# Side-chain swaps in a minibinder against pyrrolidone-carboxylate peptidase

The binder covered a surface of strands and loops on pyrrolidone-carboxylate peptidase from Negativicutes, where aromatic rings, isoleucines and a proline lay among polar and charged residues. All structures and binding outcomes below came from computation, and none was measured.

Target sequence: MKTILVTGFDPFGGEAINPAWEAVKELEGYMVNDYKVVTKMVPTVRYDSVNAVKQAIEEHHPEAIMLVGQAGGRPDITVERIAINIDDFRIADNKGNQPKDEFIVESGAPAYFATLPIKDMVNGLQHQGIPASISNTAGTFVCNHIFYGVAHEVANTNIRCGFVHIPYLPEQVVTKPGQPSMAKNIVVEGLQSMVNTICSGKRYEIIDPVDYVIPHD

Starting minibinder, 63 residues: SEEERRERRRENREEYAELRRQAEAAGEDPDEGPVGELFAAIARALEDQNLSFEEVLLKVLQQ

Co-folded model of the target and the binder:
């Protein structure tokens, strides 16, 4: 039985929940082919976040790691292409760290590309009617930090890794008019779809737009 | 200094070449499509001798 590790963050920024964890925890023990999902909540904290994943690697020996966080204001699930070796926190993390233009790993590589099948993950979501796209920046806060740190940790191994951002959940935006959201059940379906893609190696083609569909109105 | 700028340029070229190899290993094409445009933007930004490679990446990726 092979393992895929899926992570979400603890609550941050005065929020009562972290939607990434609320969605990710629904995947615990989900099985596809010869893989089992193991979930982990990681601290929204410089270095501690990476250390939590390192401990999970030692405990579970995963073949792949899918890190999940929230990017409020984005209307779709976004799969991150690249992590960069920069911490530049615009606000403090949960332990008060606020590095400014610092290396995540001194003398480390300047960046890591995701080693998950990010194009097939996005294409697979779109085939299921779930909005998704590839993002070229995870920012320079804790989401990029953990993505880079984990990628660095597993760079000389066969462990594949990447990072996925999800939109707000609807209950987070009832007081934020105009902000996009995605229902948690759709997010969970999306996470399962991406796990299936990672674990099966299934390829998906790009959905062609329908240029001449005339709407009934 | 001039010598520091020359050494930075050498280091940045080496980092650029290594990043291209990493992209290829990850199944990306550094010469075509969106990833090719990314690498072209990086190459242009590396002409600024005042930026480290990481500063170049930050500038390119946050635009």
């Amino acid at each position: 039985m092979k393992t895929i590790l899926v992570t979400g963050f603890d609550p941050f920024g005065g929020e009562a929940i972290n939607p990434a964890w609320e969605a990710v925890k629904e995947l615990e023990g989900y099985m596809v082919n010869d893989y089992k999902v193991v979930t982990k909540m990681v601290p929204t904290v410089r270095y501690d976040s990476v250390n939590a994943v390192k401990q999970a690697i030692e405990e579970h020996h995963p073949e792949a790691i899918m890190l999940v966080g929230q990017a409020g204001g984005r209307p779709d699930i976004t799969v991150e292409r690249i992590a960069i070796n920069i911490d530049d926190f615009r606000i403090a993390d949960n332990k008060g760290n606020q590095p400014k233009d610092e290396f995540i790993v001194e003398s480390g590589a300047p960046a890591y590309f995701a080693t998950l099948p990010i194009k097939d993950m996005v294409n697979g979501l779109q085939h299921q009617g779930i909005p998704a796209s590839i993002s070229n920046t995870a920012g320079t806060f804790v989401c990029n930090h953990i993505f880079y740190g984990v990628a660095h940790e597993v760079a000389n191994t066969n462990i594949r890794c990447g990072f996925v951002h999800i939109p707000y959940l609807p209950e987070q935006v009832v007081t934020k008019p105009g902000q996009p959201s995605m229902a948690k059940n759709i997010v969970v379906e999306g996470l399962q779809s991406m796990v299936n893609t990672i674990c099966s190696g299934k390829r998906y083609e790009i959905i062609d737009p329908v240029d001449y569909v005339i709407p009934h109105d | 200094s001039e010598e520091e700028r020359r050494e930075r340029r050498r280091e940045n070229r080496e980092e650029y070449a290594e990043l291209r190899r990493q992209a290829e290993a990850a199944g990306e094409d550094p010469d075509e499509g969106p990833v090719g445009e990314l690498f072209a933007a990086i190459a242009r930004a590396l002409e600024d001798q005042n930026l480290s490679f990481e500063e170049v990446l930050l500038k390119v990726l946050q635009q």

Target residues are labelled as such throughout, and all others belong to the binder. At the start, L19, Q22 and A23 of helix 1 and F39 of helix 2 surrounded target F113. Helix 3 lay across target I82, I84, I86, F103 and P110, while loop residue E28 formed salt bridges with target R81 and K119. Each mutant was made from the current lead and compared with it.

## 1. E15→H/P34→E

Per the model, E15→H/P34→E greatly enhanced recognition of the target. In helix 1, H15 rested on target P110 as the glutamate had. In helix 2, P34 had only grazed target R81, whereas E34 formed a salt bridge with it. That charge pair was a plausible source of the gain, although neither swap was tested alone. Both were carried forward.

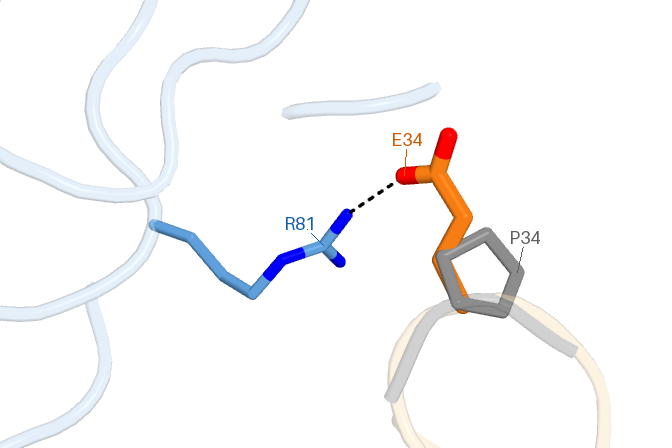
P34→E beside target R81, with the old side chain in gray, the new one in orange and the target in blue. Only one of the repeated predictions is pictured each time, with dashes for its possible hydrogen bonds; a bond that most other predictions lack is treated as absent in the text.

## 2. A23→S/F39→Y

A23→S/F39→Y was a large predicted loss for binding. A23 had sat against target F113, but serine hardly reached it, while Y39 kept the phenylalanine's contact with that ring. Each swap brought a hydroxyl into a nonpolar cluster, where shedding water may have been costly. Their effects could not be separated, and neither was kept.

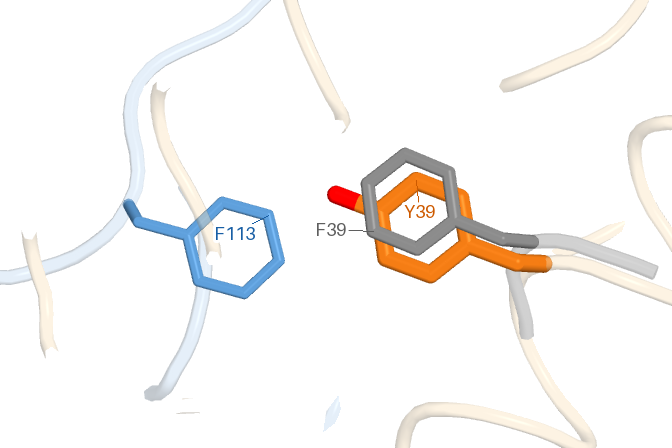
F39→Y beside target F113.

## 3. A23→N/L58→N

The binder with A23→N/L58→N was a much weaker predicted hit than the current lead. N23 still met target F113, and N58 in helix 3 still met target I84 and I86. Q62 also gained a hydrogen bond to target T137. Since the contacts persisted, the likely problem was their chemistry, with polar amides now facing hydrophobic side chains. Either swap could have been responsible, and both were dropped.

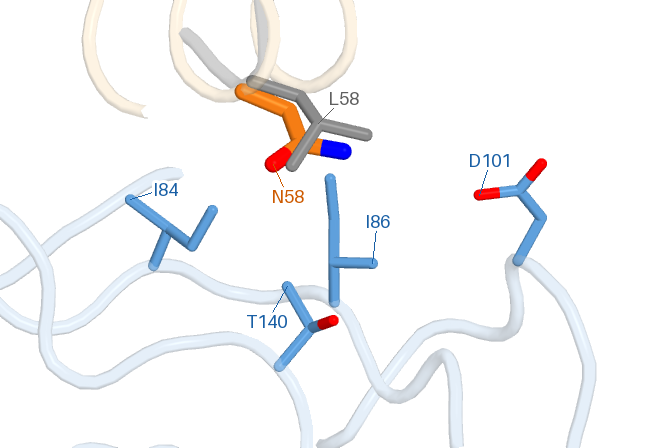
L58→N with target I84, I86, D101 and T140.

## 4. L19→R

For L19→R, modelled binding worsened sharply. The helix 1 leucine had lain against target F113, but the mutant could not be placed reliably on the target, leaving the arginine's contacts unknown. A charged group was probably a poor match for this hydrophobic site, and leucine stayed.

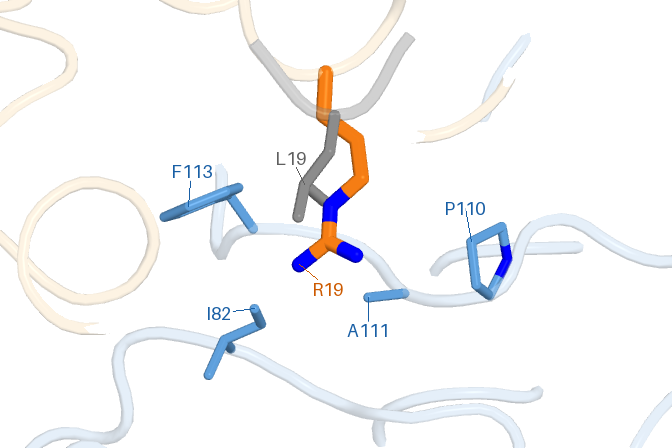
L19→R, laid onto the earlier design's pose, with target I82, P110, A111 and F113.

## 5. L57→H

The computed affinity of the L57→H mutant came out far behind that of the current lead. From helix 3, L57 had touched both target I84 and P110. With histidine, no dependable binding arrangement emerged. The flat, polar imidazole presumably could not replace an aliphatic side chain between these nonpolar partners, and the swap was discarded.

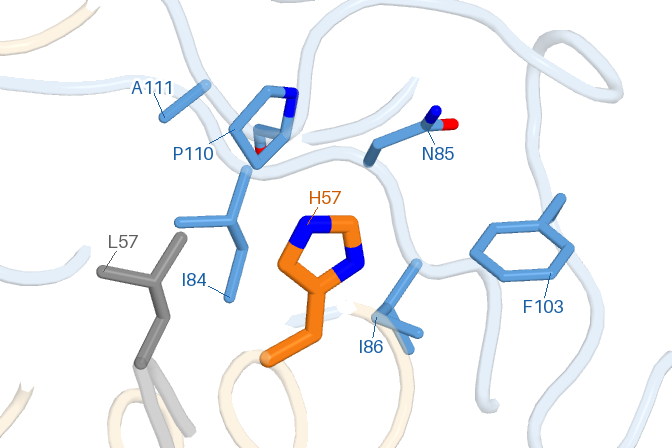
L57→H among target I84, I86, F103 and P110.

## 6. A26→E

Under A26→E, predicted affinity for the target held steady. The alanine in helix 1 had only brushed target F113 and A114, and the longer glutamate reached target T115. It formed no salt bridge, so the added contact may have done little more than offset the cost of bringing a charge there. The current lead was unchanged.

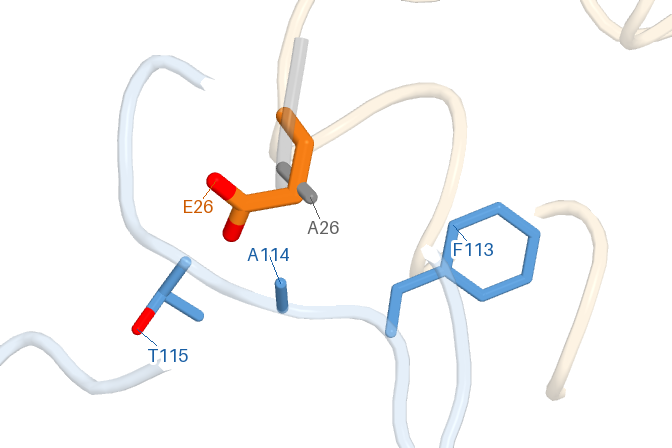
A26→E near target F113, A114 and T115.

## 7. L58→R

According to the model, L58→R enhanced recognition of the target. Arginine preserved the leucine's contacts with target I84 and I86, and added salt bridges to target D88 and D101 and a hydrogen bond to target T140. Its long hydrocarbon stem apparently served the isoleucines while its charged tip reached the acids, a combination unavailable to the short asparagine tried earlier. This mutant became the current lead.

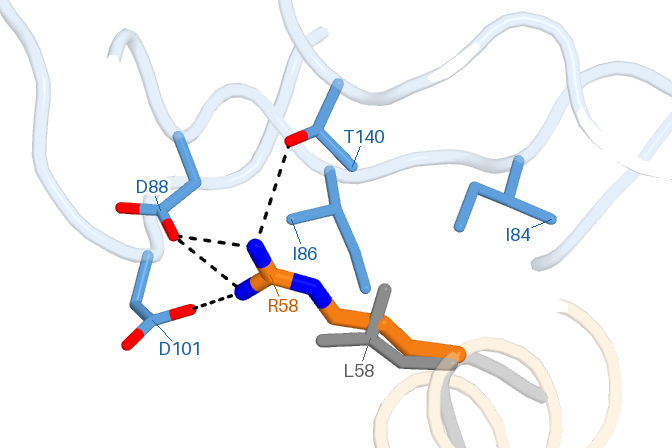
L58→R with target I84, I86, D88, D101 and T140.

## 8. E18→D/E54→L

E18→D/E54→L was a predicted gain for binding. Position 18 in helix 1 made no lasting target contact with either side chain. In helix 3, E54 had lain on target I86, F103 and P110, and L54 lay on target N85, F103 and P110. Elsewhere, L19 picked up target I82, E28 lost its bridge to target K119, and R58 lost contact with target I84.

Replacing a charge with a hydrocarbon beside two nonpolar rings was the likelier explanation, but no mutant isolated it. Both swaps were carried forward.

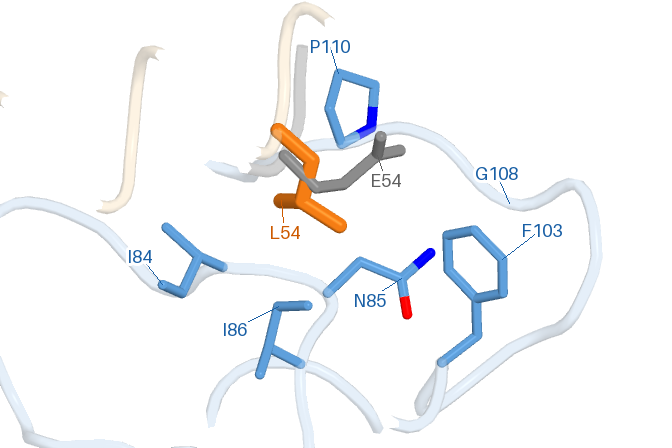
E54→L with target N85, I86, F103 and P110.

## 9. L38→F/L54→F

With L38→F/L54→F, the binder was modelled as a far weaker hit than the current lead. L38 in helix 2 had skimmed target R81 and N136, whereas F38 had no stable contact. F54 kept the leucine's partners and added target I86. L19 lost target I82 and L57 lost target I84, although L61 gained target I84 and E28 regained its bridge to target K119.

These shifts suggested that one or both bulky rings disturbed the neighbouring fit. Both leucines were retained.

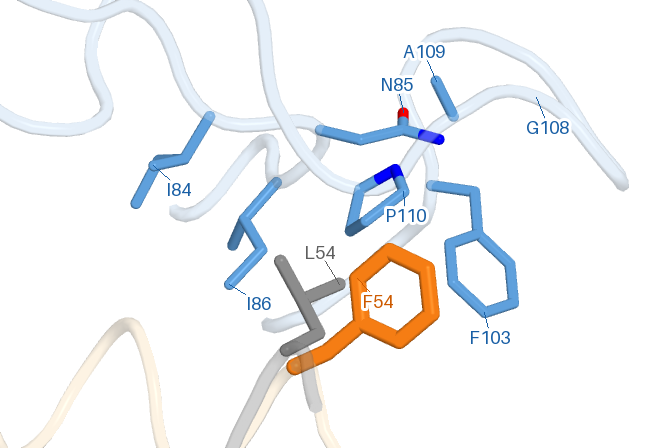
L54→F with target I84, N85, I86, F103 and P110.

## 10. A26→I

With A26→I, computed binding improved. The alanine had made only glancing contact with target A114, while isoleucine settled against target F113 and T115. L38 also came onto target F113, L19 lost target I82, and E28 switched its salt bridge from target R81 to K119.

Glutamate had also reached target T115, without benefit, so the advantage probably came from extending the nonpolar cover around target F113. The swap joined the current lead.

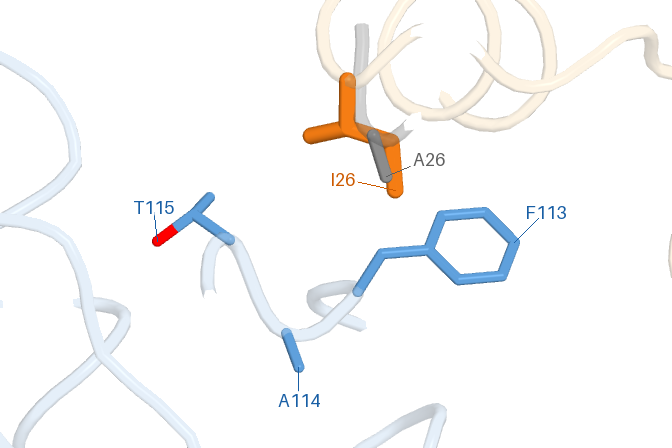
A26→I near target F113, A114 and T115.

## 11. L19→F

Set against the current lead, the predicted affinity of the L19→F mutant came out about even. Phenylalanine kept the leucine's contact with target F113 and added target I82 and A111, while L57 lost target P110. Given the arginine result, this position appeared to need hydrophobic character more than a particular size. L19 remained.

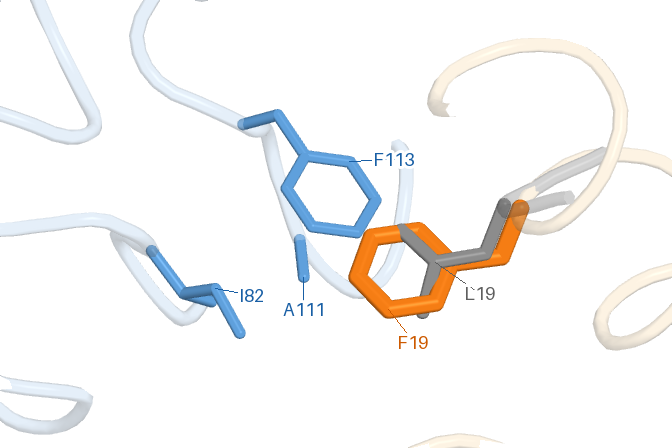
L19→F with target I82, A111 and F113.

## 12. E11→R/L38→I

Under E11→R/L38→I, modelled affinity stayed level. Position 11 in helix 1 had no persistent target contact before or after the charge reversal. I38 gave up the leucine's contact with target F113 and only grazed target R81 and N136, suggesting that this particular contact contributed little. Neither swap was adopted.

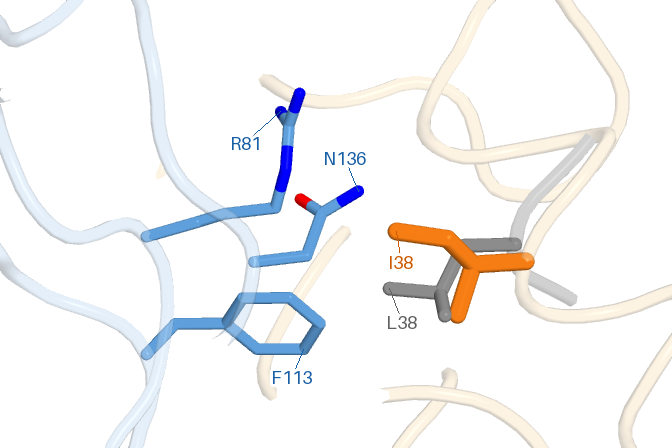
L38→I with target R81, F113 and N136.

## 13. L61→A

The model indicated that L61→A impaired recognition of the target. The helix 3 leucine had covered target I82, but alanine lost that contact and scarcely touched target N136 and T137. A methyl group was probably too short to cover this part of the hydrophobic surface, and L61 was kept.

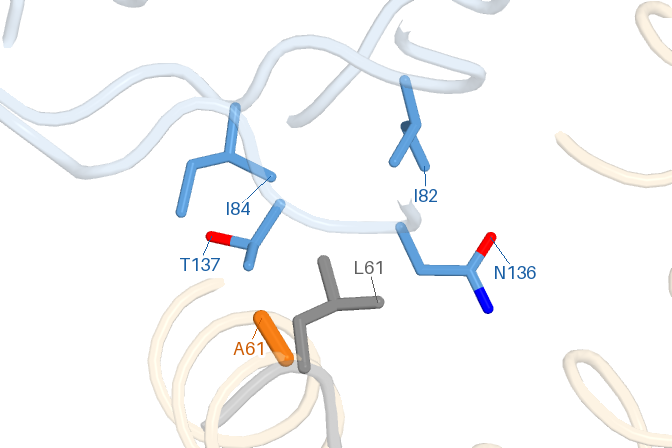
L61→A with target I82, I84, N136 and T137.

## 14. L19→F/E37→D

L19→F/E37→D was binding-neutral in the prediction. F19 again added target I82 and A111 to its contact with target F113, and neither acid at position 37 in helix 2 engaged the target consistently. R58 regained target I84, while L38 lost target F113. The larger ring again seemed to redistribute contacts without net benefit, and the current lead stood.

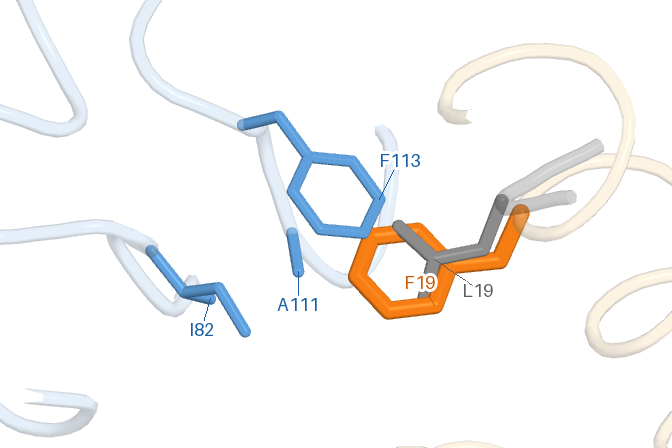
L19→F in the double mutant, with target I82, A111 and F113.

## 15. E24→I

The binder with E24→I was predicted to be a hit comparable to the current lead. Neither side chain at this helix 1 position held a target contact, so the added hydrophobic surface presumably had nothing to cover. The swap was not carried forward.

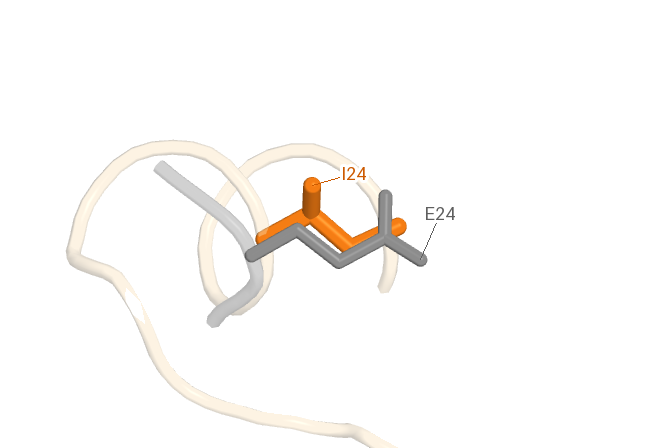
E24→I, with no target residue close enough to be drawn.

## 16. E37→D

For E37→D alone, expected binding held. Shortening the side chain preserved its charge, and it still had no regular partner on the target. This agreed with mutant 14, and E37 was retained.

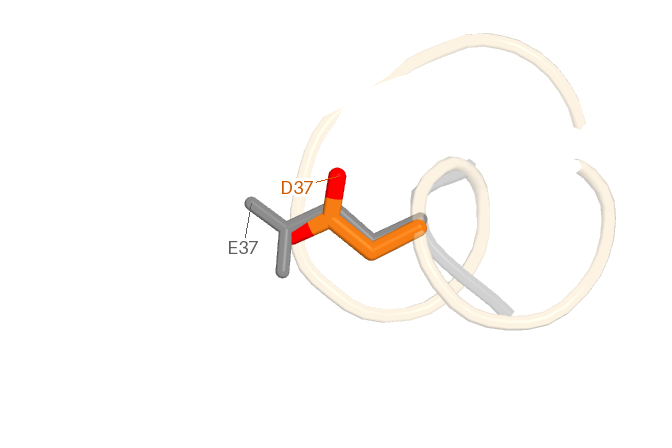
E37→D, with no target residue near enough to show.

## The final design and what the predictions favored

The best design overall was mutant 10, which carried E15→H/E18→D/A26→I/P34→E/E54→L/L58→R. It was predicted to bind far better than the starting design, and its interface was modelled with confidence.

Final sequence: SEEERRERRRENREHYADLRRQAEAIGEDPDEGEVGELFAAIARALEDQNLSFLEVLRKVLQQ

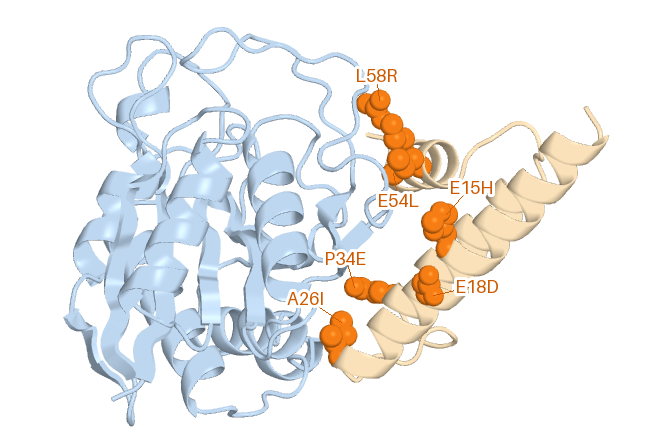
The final complex, with the target in pale blue, the binder in pale orange and side chains that differ from the start as orange spheres.

The predictions favored two hydrophobic clusters. In the first, L19, A23, I26 and F39 enclosed target F113, while Q22, which was never varied, hydrogen-bonded to the backbone of target A111 and F113. Position 19 accepted leucine or phenylalanine, and position 26 did better with isoleucine than with alanine or glutamate. In the second, F53, L54, L57 and L61 covered target P110, F103 and the nearby isoleucines, with leucine the preferred side chain among those tried at 54, 57 and 61.

Around these clusters, the favored design paired opposite charges: E34 with target R81, E28 with target K119, and R58 with target D88 and D101. Of these, only R58 was tested as a single swap. Changes at 24 and 37, which lacked target contacts, made little difference.

The predictions argued against arginine at 19, histidine at 57 and shortening at 61. On the less certain evidence of paired swaps, they also disfavored polar groups at 23 and 39, a short amide at 58, and aromatic bulk at 38 and 54. Overall, they favored well-fitted nonpolar side chains on the target's hydrophobic surface, with charges placed where an opposite charge lay within reach.